Side-chain swaps in a nanobody against a Parcubacteria group bAvd-like domain-containing protein

Target sequence: MTELKICYLLWHSFLIDLPRLTRYTLGVKIDNLFTELLGITIAAQYTKRTDKLEFLEELNRKFDNLKYFITILWEAKGLSAGKYAQLSQKLTRIGQMLGGWIALLKRNSPN

Starting nanobody sequence: EVQLVESGGGLVQPGGSLRLSCAASGSNLDIFGSAWYRQAPGKGRELVAGISDENLIDYADSVKGRFTISRDNAKNTLYLQMNSLRPEDTAVYYCAFLIYNERTGRSSEYWGQGTLVTVSS

The two are predicted to dock like this:
């Protein structure tokens, strides 16, 4: 997912500006979640349709965790409102993409 | 409002080919992906093929090797090339687009009205 990579590079550019304590706690946790998510997207490219849905659902669960920790980092004043807004915009778009694709792959049409 | 217009259905003999098209109205649509579904008489709808905005493609096992999904991003148009058609491919085919609205921060599914494909000798 190109959007997830772009979001990670944006996050990574903010990492150096985190307060030192936060950087080595929540910062590391968030960075690990990001790289784990990127690994899952690569694995999903090589799976059959049924297995692909399972990878997407795992990716979606881990993505929700990522959003949660970024929100905590902002509430703990580790991110400025401007940096949080930039990340949140990209995270919302990615979350809607993941949720939408999972729904399409599972759905019988409502009509 | 986004509207989808399907075309290309019809009657064809077994072994024949059809090409379905689905055009989305509007410009600068933020399309996350699109798919073809079909519904045979007395059956539920099933996914036939899907294609993401990054060209990740998925096919139902029953159509692999016979059907090809593609799109033209400049025209917001989705295609399904159906080759080696069989009587069991007879169904109403629906297109669906997953479109993101940046203003609301939400994606929505938009569905076409369906186009009938009949495979019969």
């Amino acid at each position: 997912m190109t959007e997830l990579k772009i979001c990670y590079l944006l996050w990574h550019s903010f990492l150096i500006d985190l307060p030192r304590l936060t950087r080595y706690t929540l910062g590391v946790k968030i960075d690990n979640l990001f790289t784990e998510l990127l690994g899952i997207t690569i694995a999903a490219q090589y799976t059959k349709r049924t297995d692909k849905l399972e990878f997407l659902e795992e990716l979606n669960r881990k993505f929700d965790n990522l959003k949660y920790f970024i929100t905590i980092l902002w509430e703990a004043k580790g991110l400025s409102a401007g940096k949080y807004a930039q990340l949140s915009q990209k995270l919302t778009r990615i979350g809607q993409m993941l949720g939408g694709w999972i729904a399409l792959l599972k759905r019988n049409s409502p009509n | 409002e986004v509207q989808l217009v399907e075309s290309g259905g019809g009657l064809v003999q077994p072994g024949g080919s059809l090409r379905l098209s689905c055009a989305a109205s509007g410009s600068n649509l933020d399309i996350f992906g699109s798919a073809w579904y079909r519904q045979a008489p007395g059956k539920g709808r099933e996914l036939v093929a899907g294609i993401s905005d990054e060209n990740l493609i998925d096919y139902a096992d029953s159509v692999k090797g016979r059907f090809t999904i593609s799109r033209d991003n400049a025209k917001n148009t989705l295609y399904l090339q159906m080759n080696s058609l069989r009587p069991e491919d007879t169904a109403v085919y629906y297109c669906a687009f997953l479109i993101y609205n940046e203003r609301t921060g939400r994606s929505s599914e938009y569905w076409g009205q369906g186009t009938l494909v009949t495979v019969s000798s």

The site is largely helical, with a hydrophobic patch (target Met97, Trp101 and Leu104) bordered by target Arg49, Arg93 and Arg107. These arginines initially pair with binder Asp58, Asp30 and Glu109, respectively. Numbering is sequential along each chain. All structures and binding outcomes are predicted, not measured. Each design is made from, and compared with, the best so far, called the incumbent.

1. Once R106K is made, the predicted interaction is strengthened. Both side chains only graze target Gln96, so local contacts do not explain the gain. Elsewhere, binder Phe32 shifts from target Arg93 and Gln96 to Trp101, and binder Trp111 reaches target Leu104. The swap is kept.

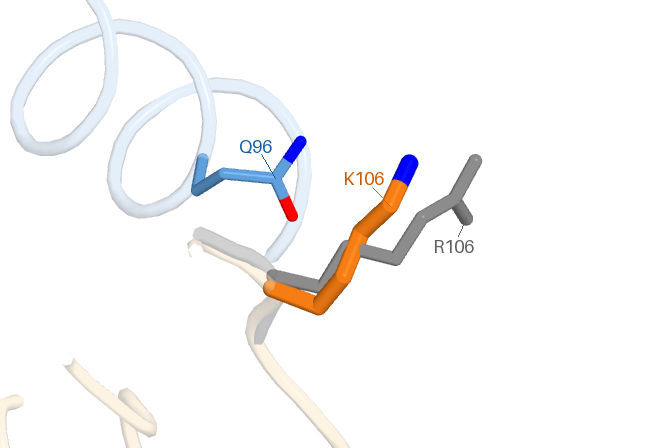
R106K beside target Gln96, with the old side chain gray, the new one orange and target residues blue. Here and below, any dashes link polar atoms that lie close in one sampled model; a bond that most other predictions lack is treated as absent in the text.

2. With E109L, binding is expected to decrease sharply. Binder Glu109 forms a salt bridge with target Arg107, whereas leucine rests against target Leu104. The hydrophobic contact apparently cannot repay the lost charge pair here, and the incumbent stays.

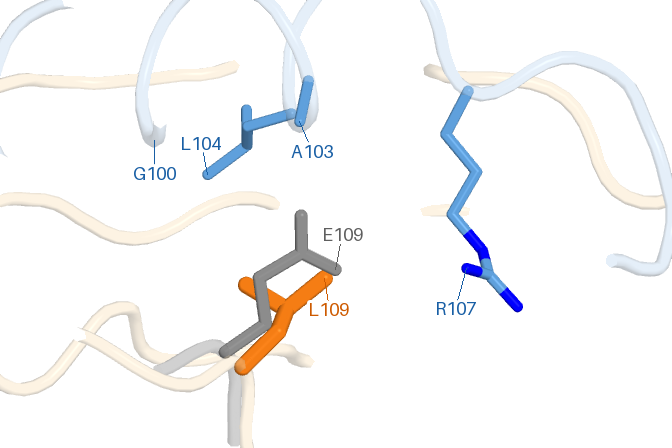
E109L near target Leu104 and Arg107.

3. The F32L variant's modelled grip is looser than before. Leucine keeps target Met97 and reaches Arg93 and Gln96, but both it and binder Leu98 lose target Trp101. Leaving that ring less covered may be the cost. The swap is set aside.

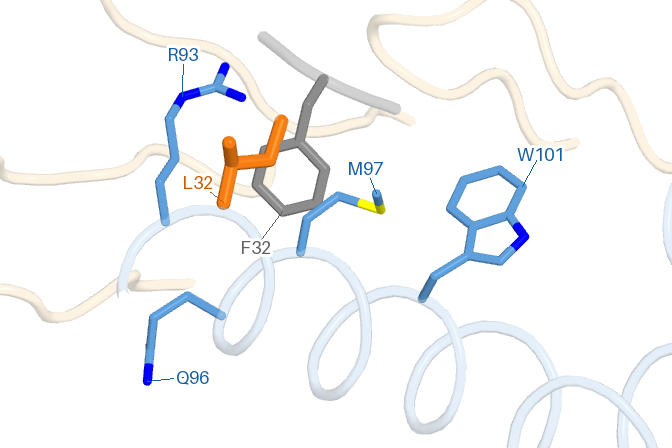
F32L among target Arg93, Gln96, Met97 and Trp101.

4. Under S52L+N55Y+E109L, the interface is predicted to become stronger. Binder Ser52 only brushes target Trp101, while leucine lies against Trp101, Leu104 and Leu105 and hydrogen-bonds to Trp101 through its backbone. Binder Tyr55 gains target Gln45, and binder Leu109 touches target Arg107 without the salt bridge. Since E109L alone is unfavorable, the two CDR2 swaps probably compensate. All three are kept.

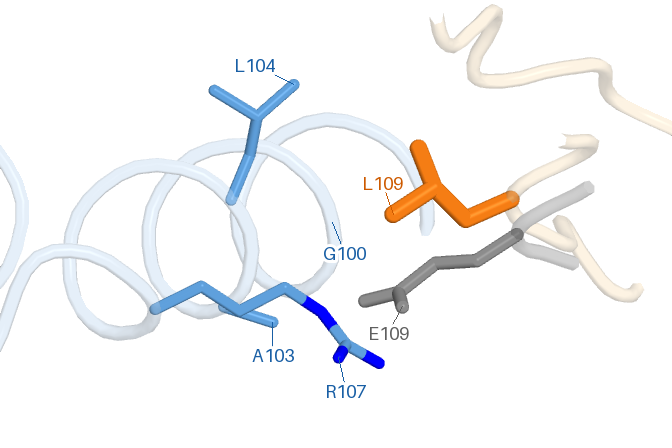
E109L near target Gly100, Ala103, Leu104 and Arg107.

5. Once F32Y+L52D+D53E is made, the predicted interaction is severely undermined, and the incumbent stays. No reliable pose emerges. Replacing binder Leu52 with a carboxylate against target Trp101, Leu104 and Leu105 is a plausible cause, though no swap is isolated.

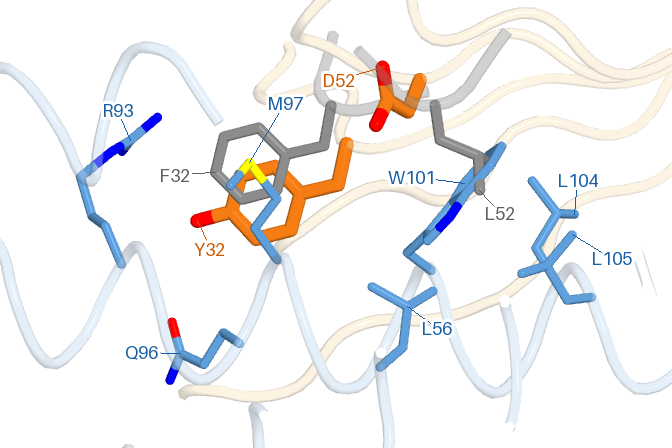
F32Y and L52D near target Met97, Trp101, Leu104 and Leu105.

6. With G33K, binding is expected to fall far below the incumbent's. Binder Gly33 sits at the edge of target Trp101, and the variant cannot be placed with confidence. A long, charged side chain probably suits this hydrophobic spot poorly.

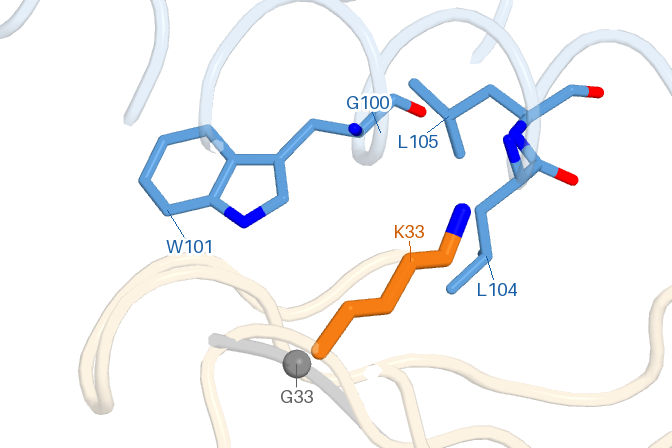
G33K, laid onto the incumbent's pose, near target Gly100, Trp101 and Leu104.

7. The G33L variant's computed grip is looser than the incumbent's. Leucine reaches target Gly100, Trp101 and Leu104, but binder Leu52 loses target Leu104 and Leu105, and the binder's Phe32 backbone loses its hydrogen bond to target Trp101. The added bulk may displace its neighbors. The swap is set aside.

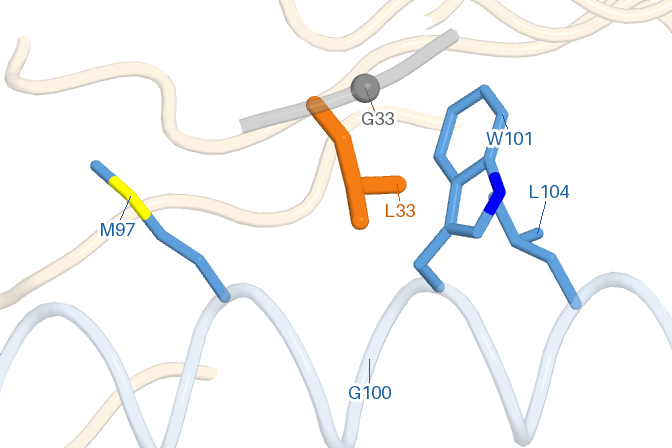
G33L near target Gly100, Trp101 and Leu104.

8. Under L52F+D53W+D58Q, the modelled interface becomes weaker. Binder Phe52 covers the same residues as leucine but lacks the backbone hydrogen bond to target Trp101. Binder Trp53 trades a hydrogen bond to target Met1 for nonpolar contact with Met1 and Met97, and binder Gln58 forfeits the salt bridge to target Arg49. These polar losses may outweigh the added surface. None is kept.

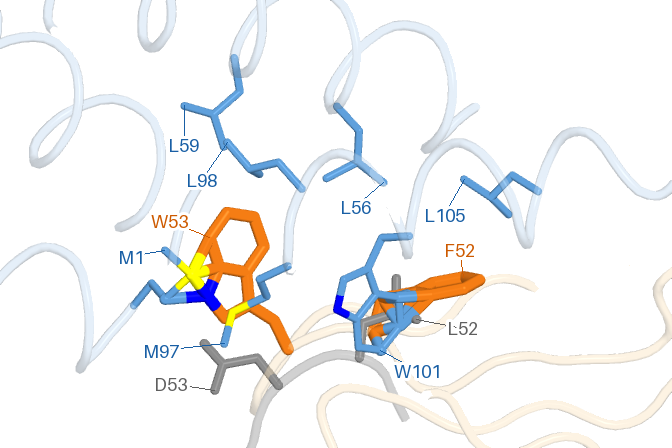
D53W and L52F near target Met1, Met97, Trp101 and Leu105.

9. Once F32L+G33L+L56I is made, the predicted interaction is strengthened. Binder Leu32 contacts target Arg93, Gln96 and Met97, while binder Leu33 covers target Gly100, Trp101 and Leu104. Binder residue 56 moves from target Ala44 and Lys52 to Gln45, retaining Trp101. F32L and G33L each lose singly, so a smaller residue 32 may make room for Leu33, or Ile56 may supply the gain. All three are kept.

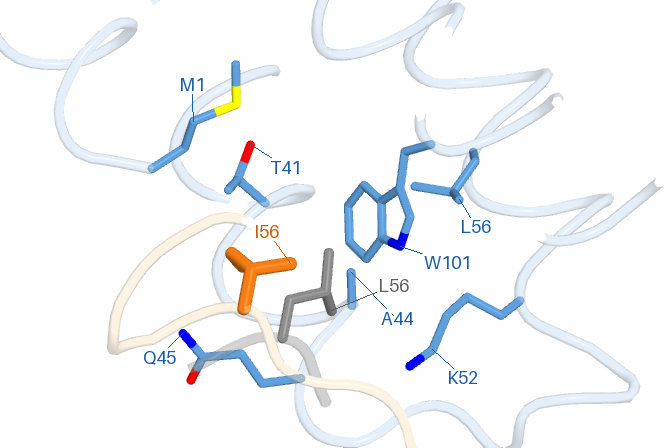
L56I near target Ala44, Gln45, Lys52 and Trp101.

10. With L32A+I56F+L109E, binding is expected to decrease greatly, and the incumbent stays. No dependable complex forms, even with glutamate restored at binder position 109. Alanine may be too short to cover target Met97, or phenylalanine too large beside target Gln45 and Trp101.

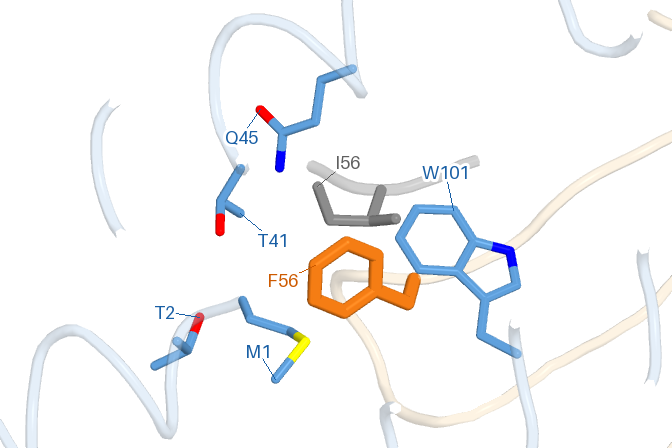
I56F near target Thr41, Gln45 and Trp101.

11. The I31R+G105L+L109Y variant's predicted grip is much looser. Binder residues 31 and 105 make little contact before or after. Binder Tyr109 leaves target Arg107 for Pro110 and the Gly100 backbone, while binder Tyr37 and Arg45 lose hydrogen bonds to target Leu104 and Ser109. The larger ring may unsettle these framework contacts. None is kept.

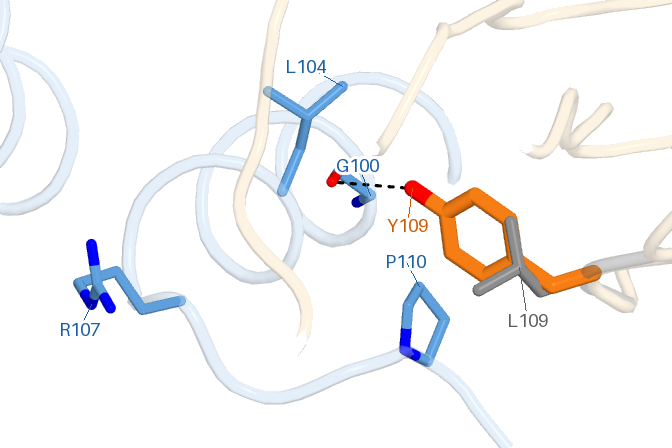
L109Y near target Gly100, Arg107 and Pro110.

12. Under N28T+D53E+G105E, the computed interface becomes stronger. Binder Glu53 keeps aspartate's hydrogen bond to the target Thr2 backbone, adds one to the Glu3 backbone despite the like charge, and reaches target Met1 and Met97. Binder Glu105 settles against target Thr92, while binder residue 28 still has no steady contact. The reach of either glutamate could explain the gain. All three are kept.

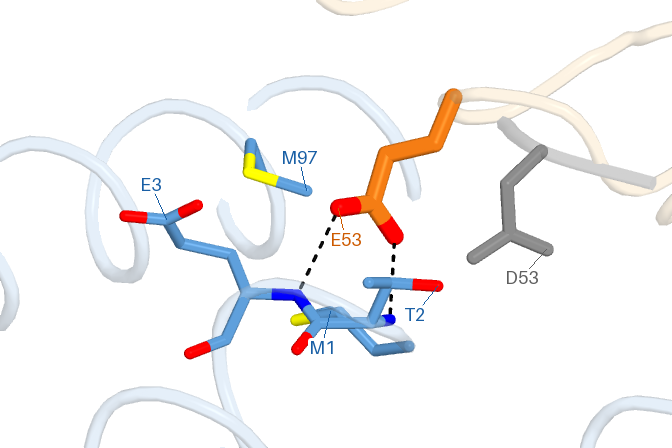
D53E near target Met1, Thr2, Glu3 and Met97.

13. Once E53D+Y100W+E105R is made, the predicted interaction is undermined. The shorter binder Asp53 holds only the target Thr2 backbone, binder Trp100 loses tyrosine's contact with target Arg93, and binder Arg105 merely skims target Thr92. Any of these losses may contribute, and the incumbent stays.

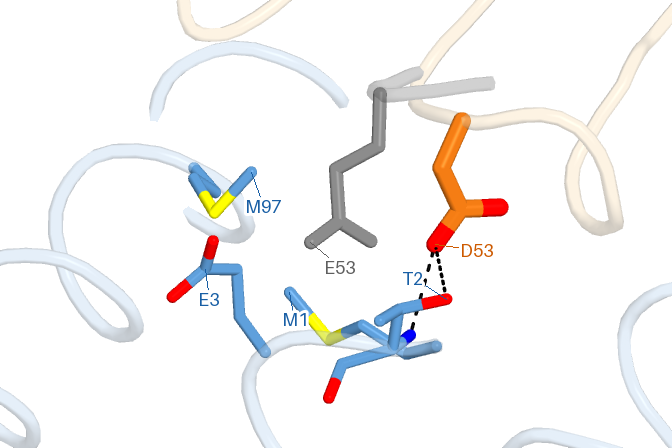
E53D near target Met1, Thr2, Glu3 and Met97.

14. With E53Y+D58N+E105D, binding is expected to drop steeply, and the pose is too uncertain to read. Asparagine cannot retain binder Asp58's salt bridges to target Arg49 and Lys52, and tyrosine may fit the target's N-terminus poorly. None is kept.

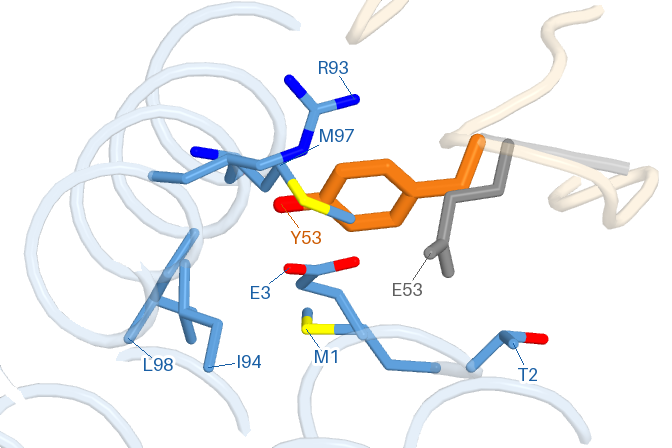
E53Y, laid onto the incumbent's pose, near target Met1, Thr2, Glu3 and Met97.

15. The E53I+E105S+K106H variant's modelled grip is far looser. Binder Ile53 meets target Met97 and Trp101 but gives up the hydrogen bonds to the target's N-terminal backbone, a likely cost. Binder Ser105 scarcely reaches target Thr92, and binder residue 106 remains peripheral. The incumbent stays.

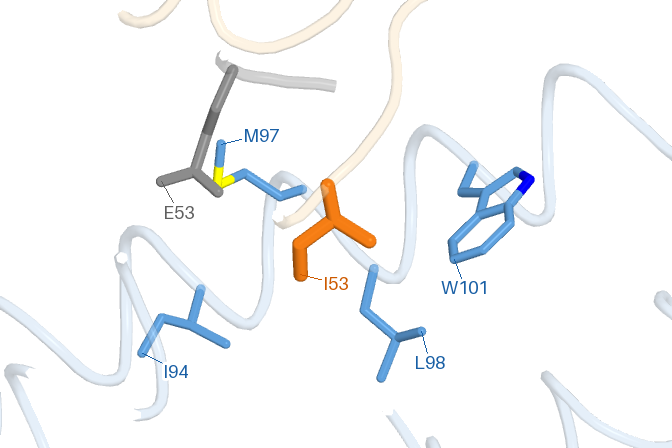
E53I near target Met97 and Trp101, with the incumbent laid onto the new pose.

16. Under L52F+Y55F+S107D, the interface is predicted to become much weaker. Binder Phe52 shifts from target Met97 to Leu104, and binder Phe55, lacking a hydroxyl, no longer hydrogen-bonds to target Thr2. Binder Asp107 loses serine's hydrogen bonds to target Gln96. The polar losses plausibly matter, and none of the swaps is kept.

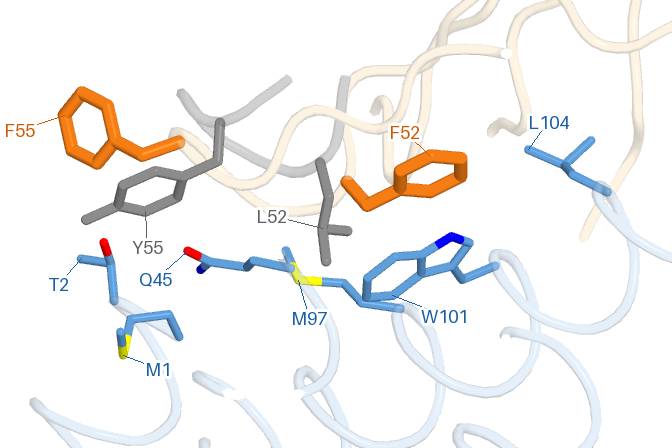
L52F and Y55F near target Thr2, Met97, Trp101 and Leu104.

17. Once L33S+E54G+I57G is made, the predicted interaction is badly undermined, leaving no trustworthy pose. The swaps remove binder Leu33 and Ile57, which both cover target Trp101, and binder Glu54, which hydrogen-bonds to target Thr2. The glycines may also loosen CDR2. The incumbent stays.

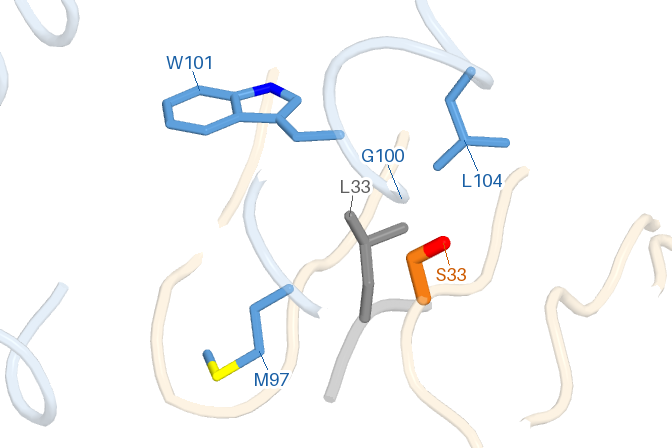
L33S near target Gly100, Trp101 and Leu104.

Design 12 is the overall best and is predicted to bind far better than the start. It carries N28T+F32L+G33L+S52L+D53E+N55Y+L56I+G105E+R106K+E109L.

Final sequence: EVQLVESGGGLVQPGGSLRLSCAASGSTLDILLSAWYRQAPGKGRELVAGILEEYIIDYADSVKGRFTISRDNAKNTLYLQMNSLRPEDTAVYYCAFLIYNERTEKSSLYWGQGTLVTVSS

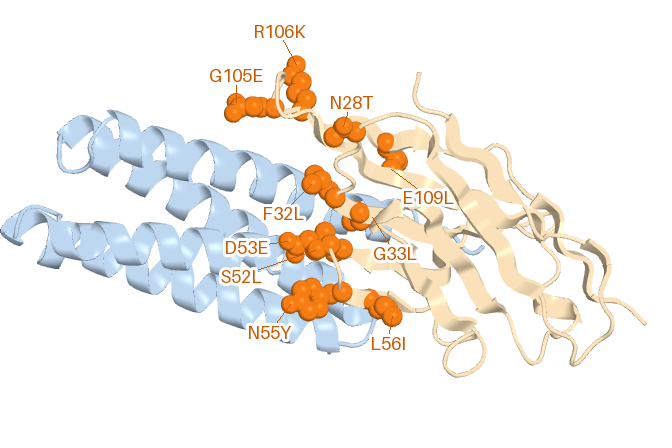
The final complex, with the target pale blue, the binder pale orange and side chains that differ from the start as orange spheres.

The predictions favor an aliphatic core, with binder Leu32, Leu33, Leu52 and Ile57 covering target Met97, Trp101 and Leu104. Context matters, since the leucines at binder positions 32, 33 and 109 each lose alone and enter only in combinations.

Around that core, they favor acidic and hydrogen-bonding side chains. Binder Asp30 pairs with target Arg93, and binder Asp58 with target Arg49 and Lys52. Binder Glu53, Glu54 and Tyr55 hold the target's N-terminus, binder Ser107 bonds to target Gln96, and the framework engages the target's C-terminal tail.

The predictions disfavor lysine at binder position 33. On the weaker evidence of combined swaps, they also disfavor charge at 52, shrinking the core side chains, aromatic rings at 52, 53, 56 or 109, and giving up the polar contacts at 53, 58 and 107.